# Refining a nanobody against a predicted nucleotidyltransferase

Target, a predicted nucleotidyltransferase from Sulfobacillus thermosulfidooxidans: MLHPVIVQHLDALRALCEQEQISQCVIFGSATRTDFRAGISDVDIIVTFEPDQVVTAFRLSRLAQTISQIVGHSVDLHTWSEIHPKIQSIIKRNGVTIFERRAG

Starting binder, a 115-residue nanobody: QVQLVESGGALVQPGGSLRLSCAASGFTLIDSTLRWYRQAPGKEREWVAGMVLYLNIISYEDSVKGRFTISRDDARNTVYLQMNSLKPEDTAVYYCNVIGDGQYWGQGTQVTVSS

Predicted starting complex, target first:
Amino acid sequence: MLHPVIVQHLDALRALCEQEQISQCVIFGSATRTDFRAGISDVDIIVTFEPDQVVTAFRLSRLAQTISQIVGHSVDLHTWSEIHPKIQSIIKRNGVTIFERRAG
Amino acid sequence: QVQLVESGGALVQPGGSLRLSCAASGFTLIDSTLRWYRQAPGKEREWVAGMVLYLNIISYEDSVKGRFTISRDDARNTVYLQMNSLKPEDTAVYYCNVIGDGQYWGQGTQVTVSS
């Protein structure tokens, strides 16, 4: 269940994912729970890029800023490889996938 | 001396049209994200539409989709909200909000849709 403050921006976030060559975007943490505090809480996001994309810390930082500007909250942006396997399993069960490119 | 100034609010009849302007001074909008909000009396402020200018990404709240259109004039450092097929439910003070190097709000412009 995704907080309404985030839901109202899904069209823009999905358009951003298309333009940034993102293949999957997952929101997790408090934004998917009832303890999310609008205007205060950070938004935790995992992105996966298309395989041919170069992913740098700079690119991730700029992407996080753009998402933050869209949703009006600070954004913590991650990739799956940064996440401990046990935590990955929790996110796969409880996270909300807002964008996923169809397999061809 | 950063300023955002909304203008163009008026009293119009249902079915009418208005164009709101949000003009920025003291900084350039091109690198920013601009959002339109509105607030009716006794209600919480609600998001209406937004534009990520440096990516040209535009989105609209469901109830205004198809009736409202965001456009831009970069030479005038201004973003517009064209509002067509106006309904009494659109009556509100409309605010522009810009996020870039900082966050800024305009003073608001009143739109009243009434017969």

The site lies mainly on two helical stretches of the target, Q8 to E20 and T66 to V71. At the start, the binder's CDR2 covers the nonpolar A12, A15, L16 and I70, and all three CDR loops reach target Q69. From the binder's framework, W47 rests against target Q8 and H9, and K65 forms a salt bridge with target D11.

Numbering is sequential along each chain and follows no antibody scheme. All structures and binding effects are model predictions, so experiments could show something different.

## 1. T33I

The predicted outcome of T33I for engagement of the target is a loss. In CDR1, T33 lies against target Q69 and hydrogen-bonds to it, while the variant cannot be placed reliably. Isoleucine keeps the branched shape but lacks the hydroxyl, which may explain the cost. The starting sequence remains the working design.

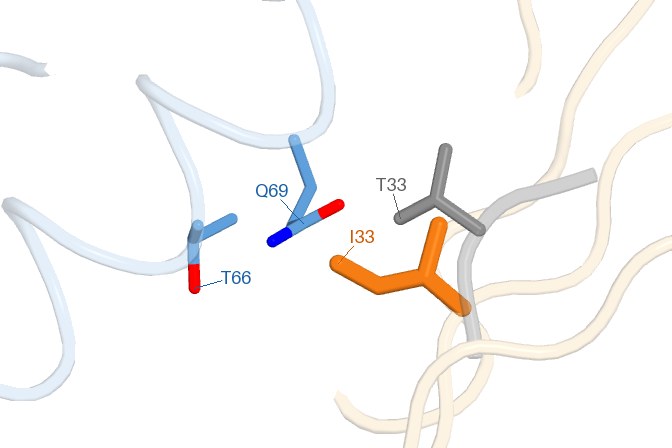
T33I beside target T66 and Q69, with the old side chain in gray, the new one in orange and target residues in blue. Throughout, dashed lines are the polar contacts of just the one model drawn; the description keeps to bonds found in a majority of the models.

## 2. I57V

The short version for I57V: binding is predicted to be worse. I57 in CDR2 covers target A12, A15, L16 and Q19. Valine is one carbon smaller and may underfill this largely nonpolar patch, though there is no dependable structure to confirm it.

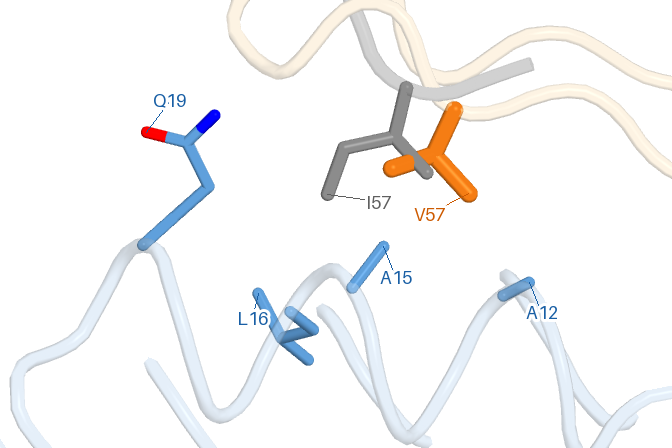
I57V beside target A12, A15, L16 and Q19.

## 3. Y54F and I57Q

The Y54F and I57Q form of the binder is expected to grip the target less tightly. Phenylalanine lacks the hydroxyl of CDR2's Y54, which hydrogen-bonds to target T66 and Q69, and glutamine brings a polar amide to the patch around target L16. Either could be responsible, and the variant's position is uncertain.

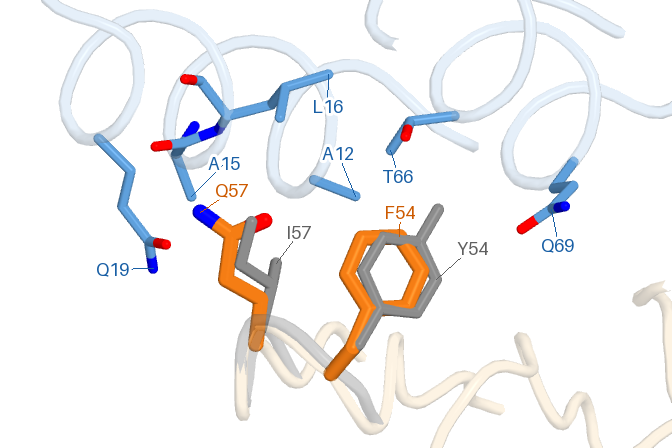
Y54F and I57Q laid onto the earlier design's pose, near target L16, Q19, T66 and Q69.

## 4. S59N and I99T

For binding to the target, S59N with I99T is predicted to be harmful. S59 in CDR2 touches target A12, and I99 in CDR3 touches target Q69. Asparagine may crowd the first spot, or threonine may cover too little of the second, but the new contacts are unresolved.

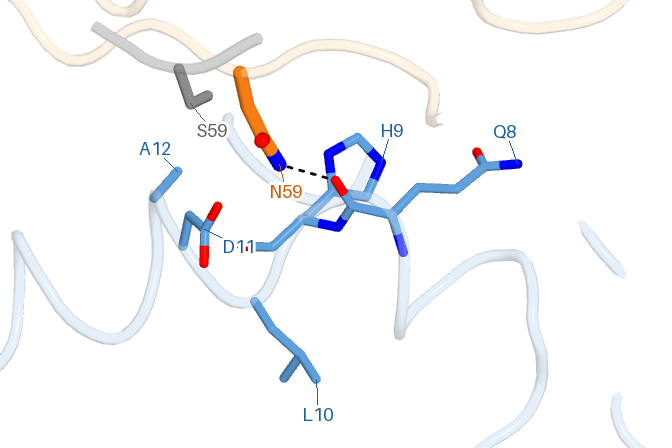
S59N beside target residues Q8 through A12.

## 5. L55V

Introducing L55V into the binder lowers its predicted affinity for the target. L55 in CDR2 makes a backbone hydrogen bond to target Q19, and the variant has no trustworthy placement. Valine has the same backbone groups, so that contact alone does not explain the loss.

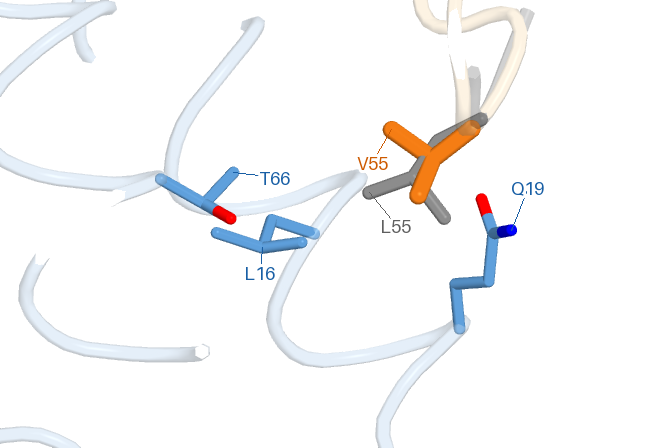
L55V beside target L16, Q19 and T66.

## 6. R35P

The outcome of R35P is a loss in modelled engagement. R35 in CDR1 only grazes target Q69, I70, V71 and G72, and no clear binding arrangement emerges for the variant. Proline restricts the backbone and removes its amide hydrogen, so it may disturb the nanobody's own fold.

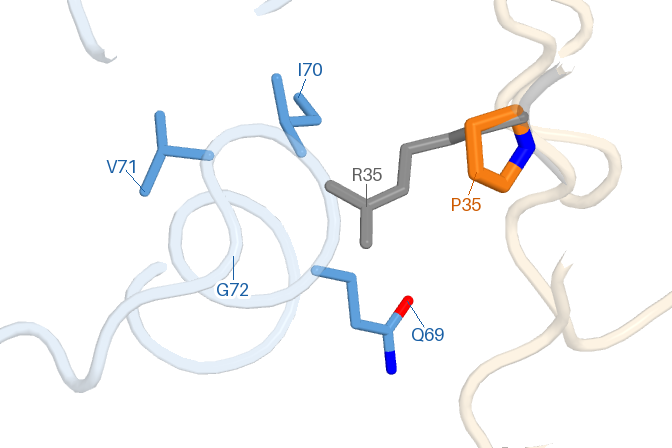
R35P laid onto the earlier design's pose, near target Q69 through G72.

## 7. L55I

The short version for L55I: little or no predicted change. Isoleucine keeps the backbone hydrogen bond to target Q19. It branches near the backbone as valine does, so valine's loss may owe more to size than to branching. The working design is still the starting sequence.

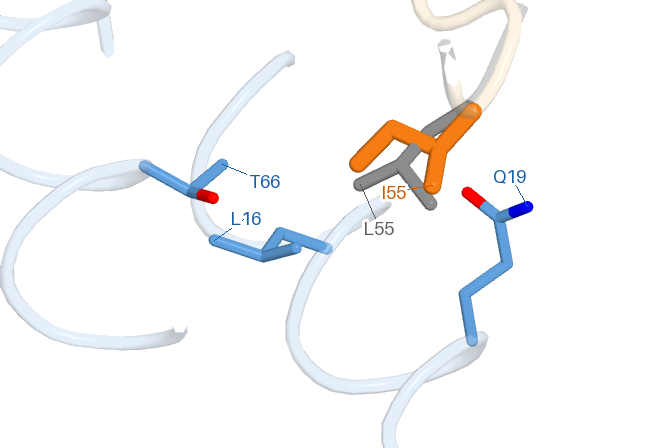
L55I beside target L16, Q19 and T66.

## 8. I99F

The I99F form of the binder is predicted to grip the target more tightly. Isoleucine meets only target Q69, whereas phenylalanine also reaches S68, G72 and H73. The broad ring probably helps by covering the end of the helix and the adjoining loop. I99F enters the working design.

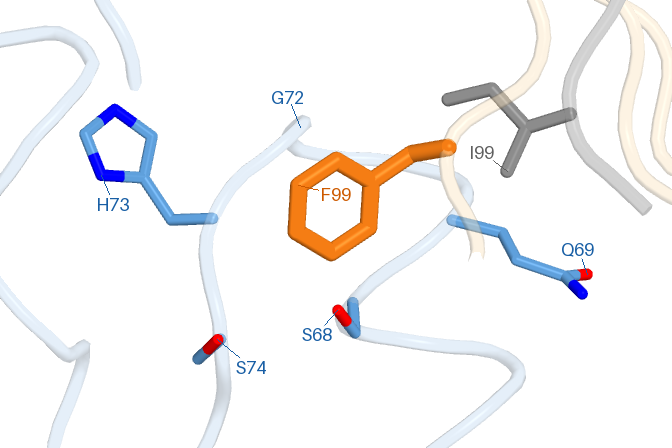
I99F beside target S68, Q69, G72, H73 and S74.

## 9. F99N

For binding to the target, F99N is predicted to be very harmful. A small polar amide replaces the ring over target S68, Q69, G72 and H73, and the binder's placement becomes uncertain. Losing that cover while adding a group that needs hydrogen-bond partners is a plausible cause. F99 stays.

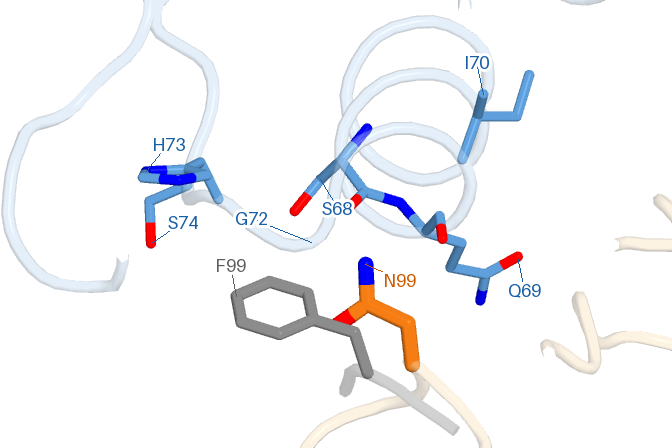
F99N laid onto the earlier design's pose, near target S68, Q69, G72 and H73.

## 10. Q103F

Introducing Q103F sharply lowers the binder's computed affinity. In the working design, Q103 in CDR3 hydrogen-bonds to the backbone of target G72. A phenylalanine side chain cannot do this and may also be too bulky, though the variant gives no reliable structure to inspect.

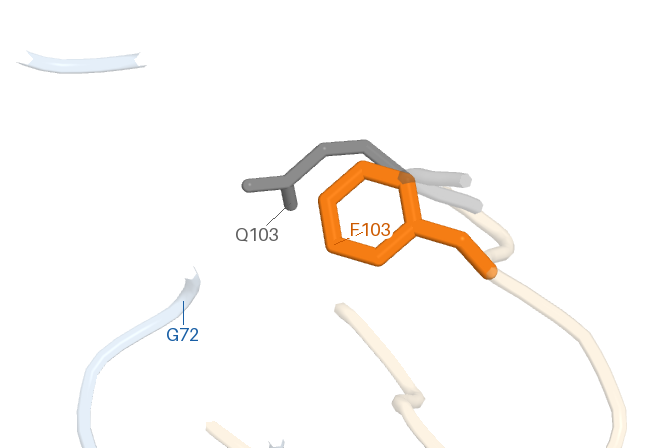
Q103F laid onto the earlier design's pose, near target G72.

## 11. Y54G and I57T

The predicted outcome of Y54G with I57T is a large loss of engagement. Binder Y54 at this stage leans on target R62 and T66 and hydrogen-bonds to T66, while I57 covers its usual patch. Glycine removes the ring and may loosen CDR2, and threonine is smaller and more polar than isoleucine. Their effects cannot be separated, and the new contacts are unknown.

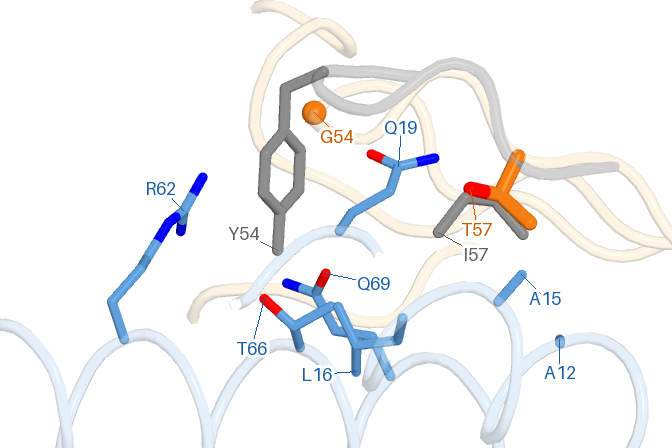
Y54G and I57T laid onto the earlier design's pose, near target A12, L16, Q19, R62 and T66.

## 12. R35K and L55Y

The short version for R35K with L55Y: much better predicted binding. Binder R35 hydrogen-bonds to the backbone of target Q69 in the working design. Lysine bonds to the backbones of both Q69 and I70, and touches H9 and I70. Binder Y55 keeps the backbone bond to target Q19, lies against L16, Q19, E20 and T66, and adds a hydrogen bond to E20.

Elsewhere, binder D31 gains a backbone hydrogen bond to target Q69, and binder Y54 loses its hold on T66. Lysine's charged tip plausibly suits the exposed carbonyls at a helix end, while tyrosine spans both helices. Neither can be credited alone, and both enter the working design.

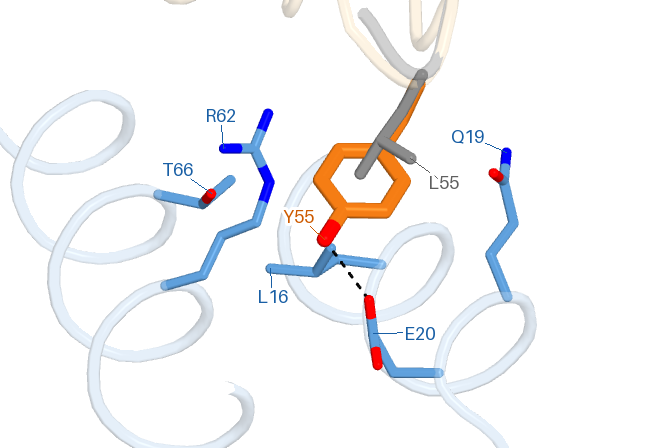
L55Y beside target L16, Q19, E20, R62 and T66.

## 13. F99A

The F99A form of the binder is expected to grip the target about as tightly. Alanine still touches target Q69 but gives up S68, G72 and H73. The ring may matter less with binder K35 and Y55 in place, or alanine may be easier to accommodate than the asparagine of round 9. The working design keeps F99.

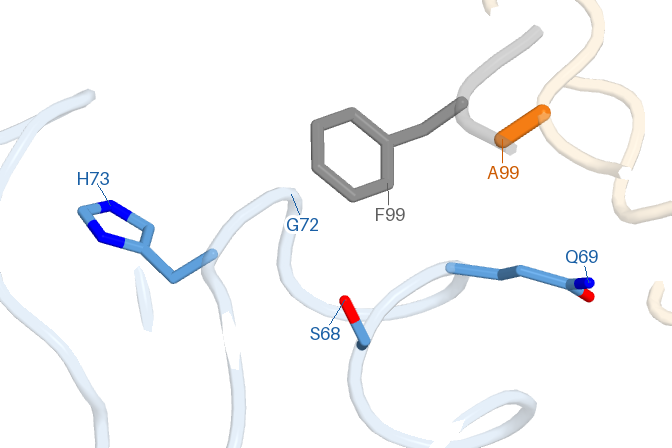
F99A beside target S68, Q69, G72 and H73.

## 14. S32D and I57L

For modelled binding, S32D with I57L is harmful. Position 32 in CDR1 only brushes target Q69, before and after. Leucine at 57 keeps target A15, L16 and Q19 but loses A12, and a regained hydrogen bond from binder Q103 to the target G72 backbone does not compensate. Leucine's different branching or aspartate's charge could be the cause. Neither is kept.

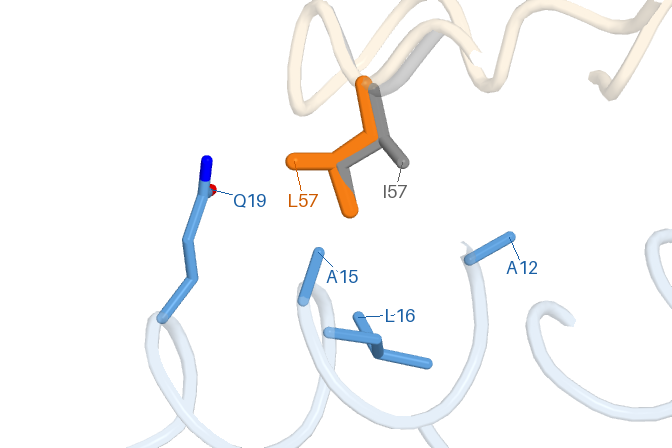
I57L beside target A12, A15, L16 and Q19.

## 15. S32Y

Introducing S32Y into the binder raises its predicted affinity. Like serine, tyrosine makes only glancing contact with target Q69, so its own contacts do not explain the gain. Its neighbor T33 acquires a backbone hydrogen bond to Q69, suggesting an indirect effect on how CDR1 sits. S32Y joins the working design.

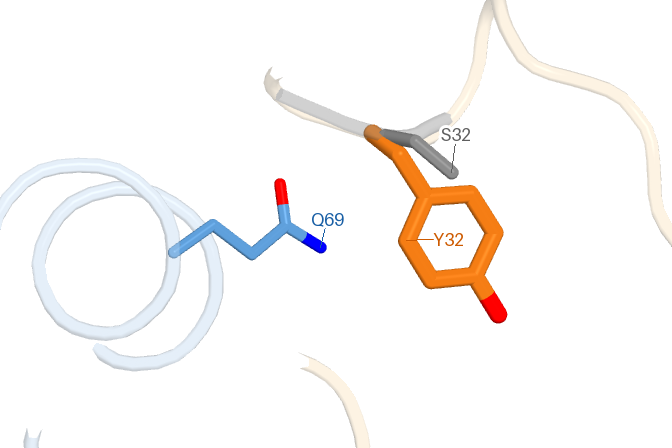
S32Y beside target Q69.

## 16. Y32F and Y55F

The outcome of Y32F with Y55F is a loss in predicted engagement. Each replacement removes a hydroxyl. Binder F32 settles against target Q69. Binder F55 keeps target L16, E20, T66 and the backbone bond to Q19, but loses its close fit against Q19 and the hydrogen bond to E20. That bond is a likely cause, though position 32 may contribute. Both tyrosines stay.

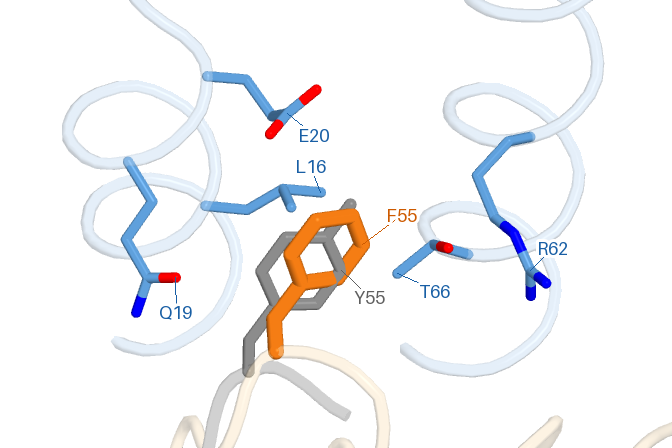
Y55F beside target L16, Q19, E20, R62 and T66.

## The resulting design

The best design comes from round 15. It carries S32Y, R35K, L55Y and I99F, and is predicted to bind far better than the start, with a confidently modelled interface.

Final sequence: QVQLVESGGALVQPGGSLRLSCAASGFTLIDYTLKWYRQAPGKEREWVAGMVLYYNIISYEDSVKGRFTISRDDARNTVYLQMNSLKPEDTAVYYCNVFGDGQYWGQGTQVTVSS

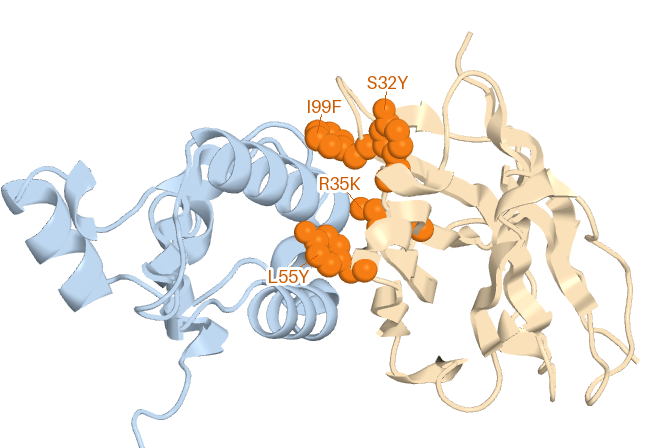
The whole final complex, with the target in pale blue, the binder in pale orange and side chains that differ from the start as orange spheres.

## What this target wants from a binder

The predictions favor nonpolar cover on the helices, edged with hydrogen bonds. Binder position 57 prefers isoleucine over target A12, A15 and L16. Tyrosine at 55 reaches target E20, and lysine at 35 meets the backbone of target Q69 and I70, although these two are supported only as a pair. Around the target's Q69 and G72, the favored binder residues are the hydrogen-bonding T33 and Q103, with Y32 apparently helping indirectly. Phenylalanine at 99 improves on isoleucine, though alanine does about as well once K35 and Y55 are present. Binder W47, V52 and K65 complete the modelled interface but are untested.

The predictions argue against valine at 55 or 57, proline at 35, asparagine at 99, and nonpolar replacements at 33 or 103. Polar residues or leucine at 57, and removal of the hydroxyls at 32 and 55, are also disfavored, though only on the evidence of paired replacements.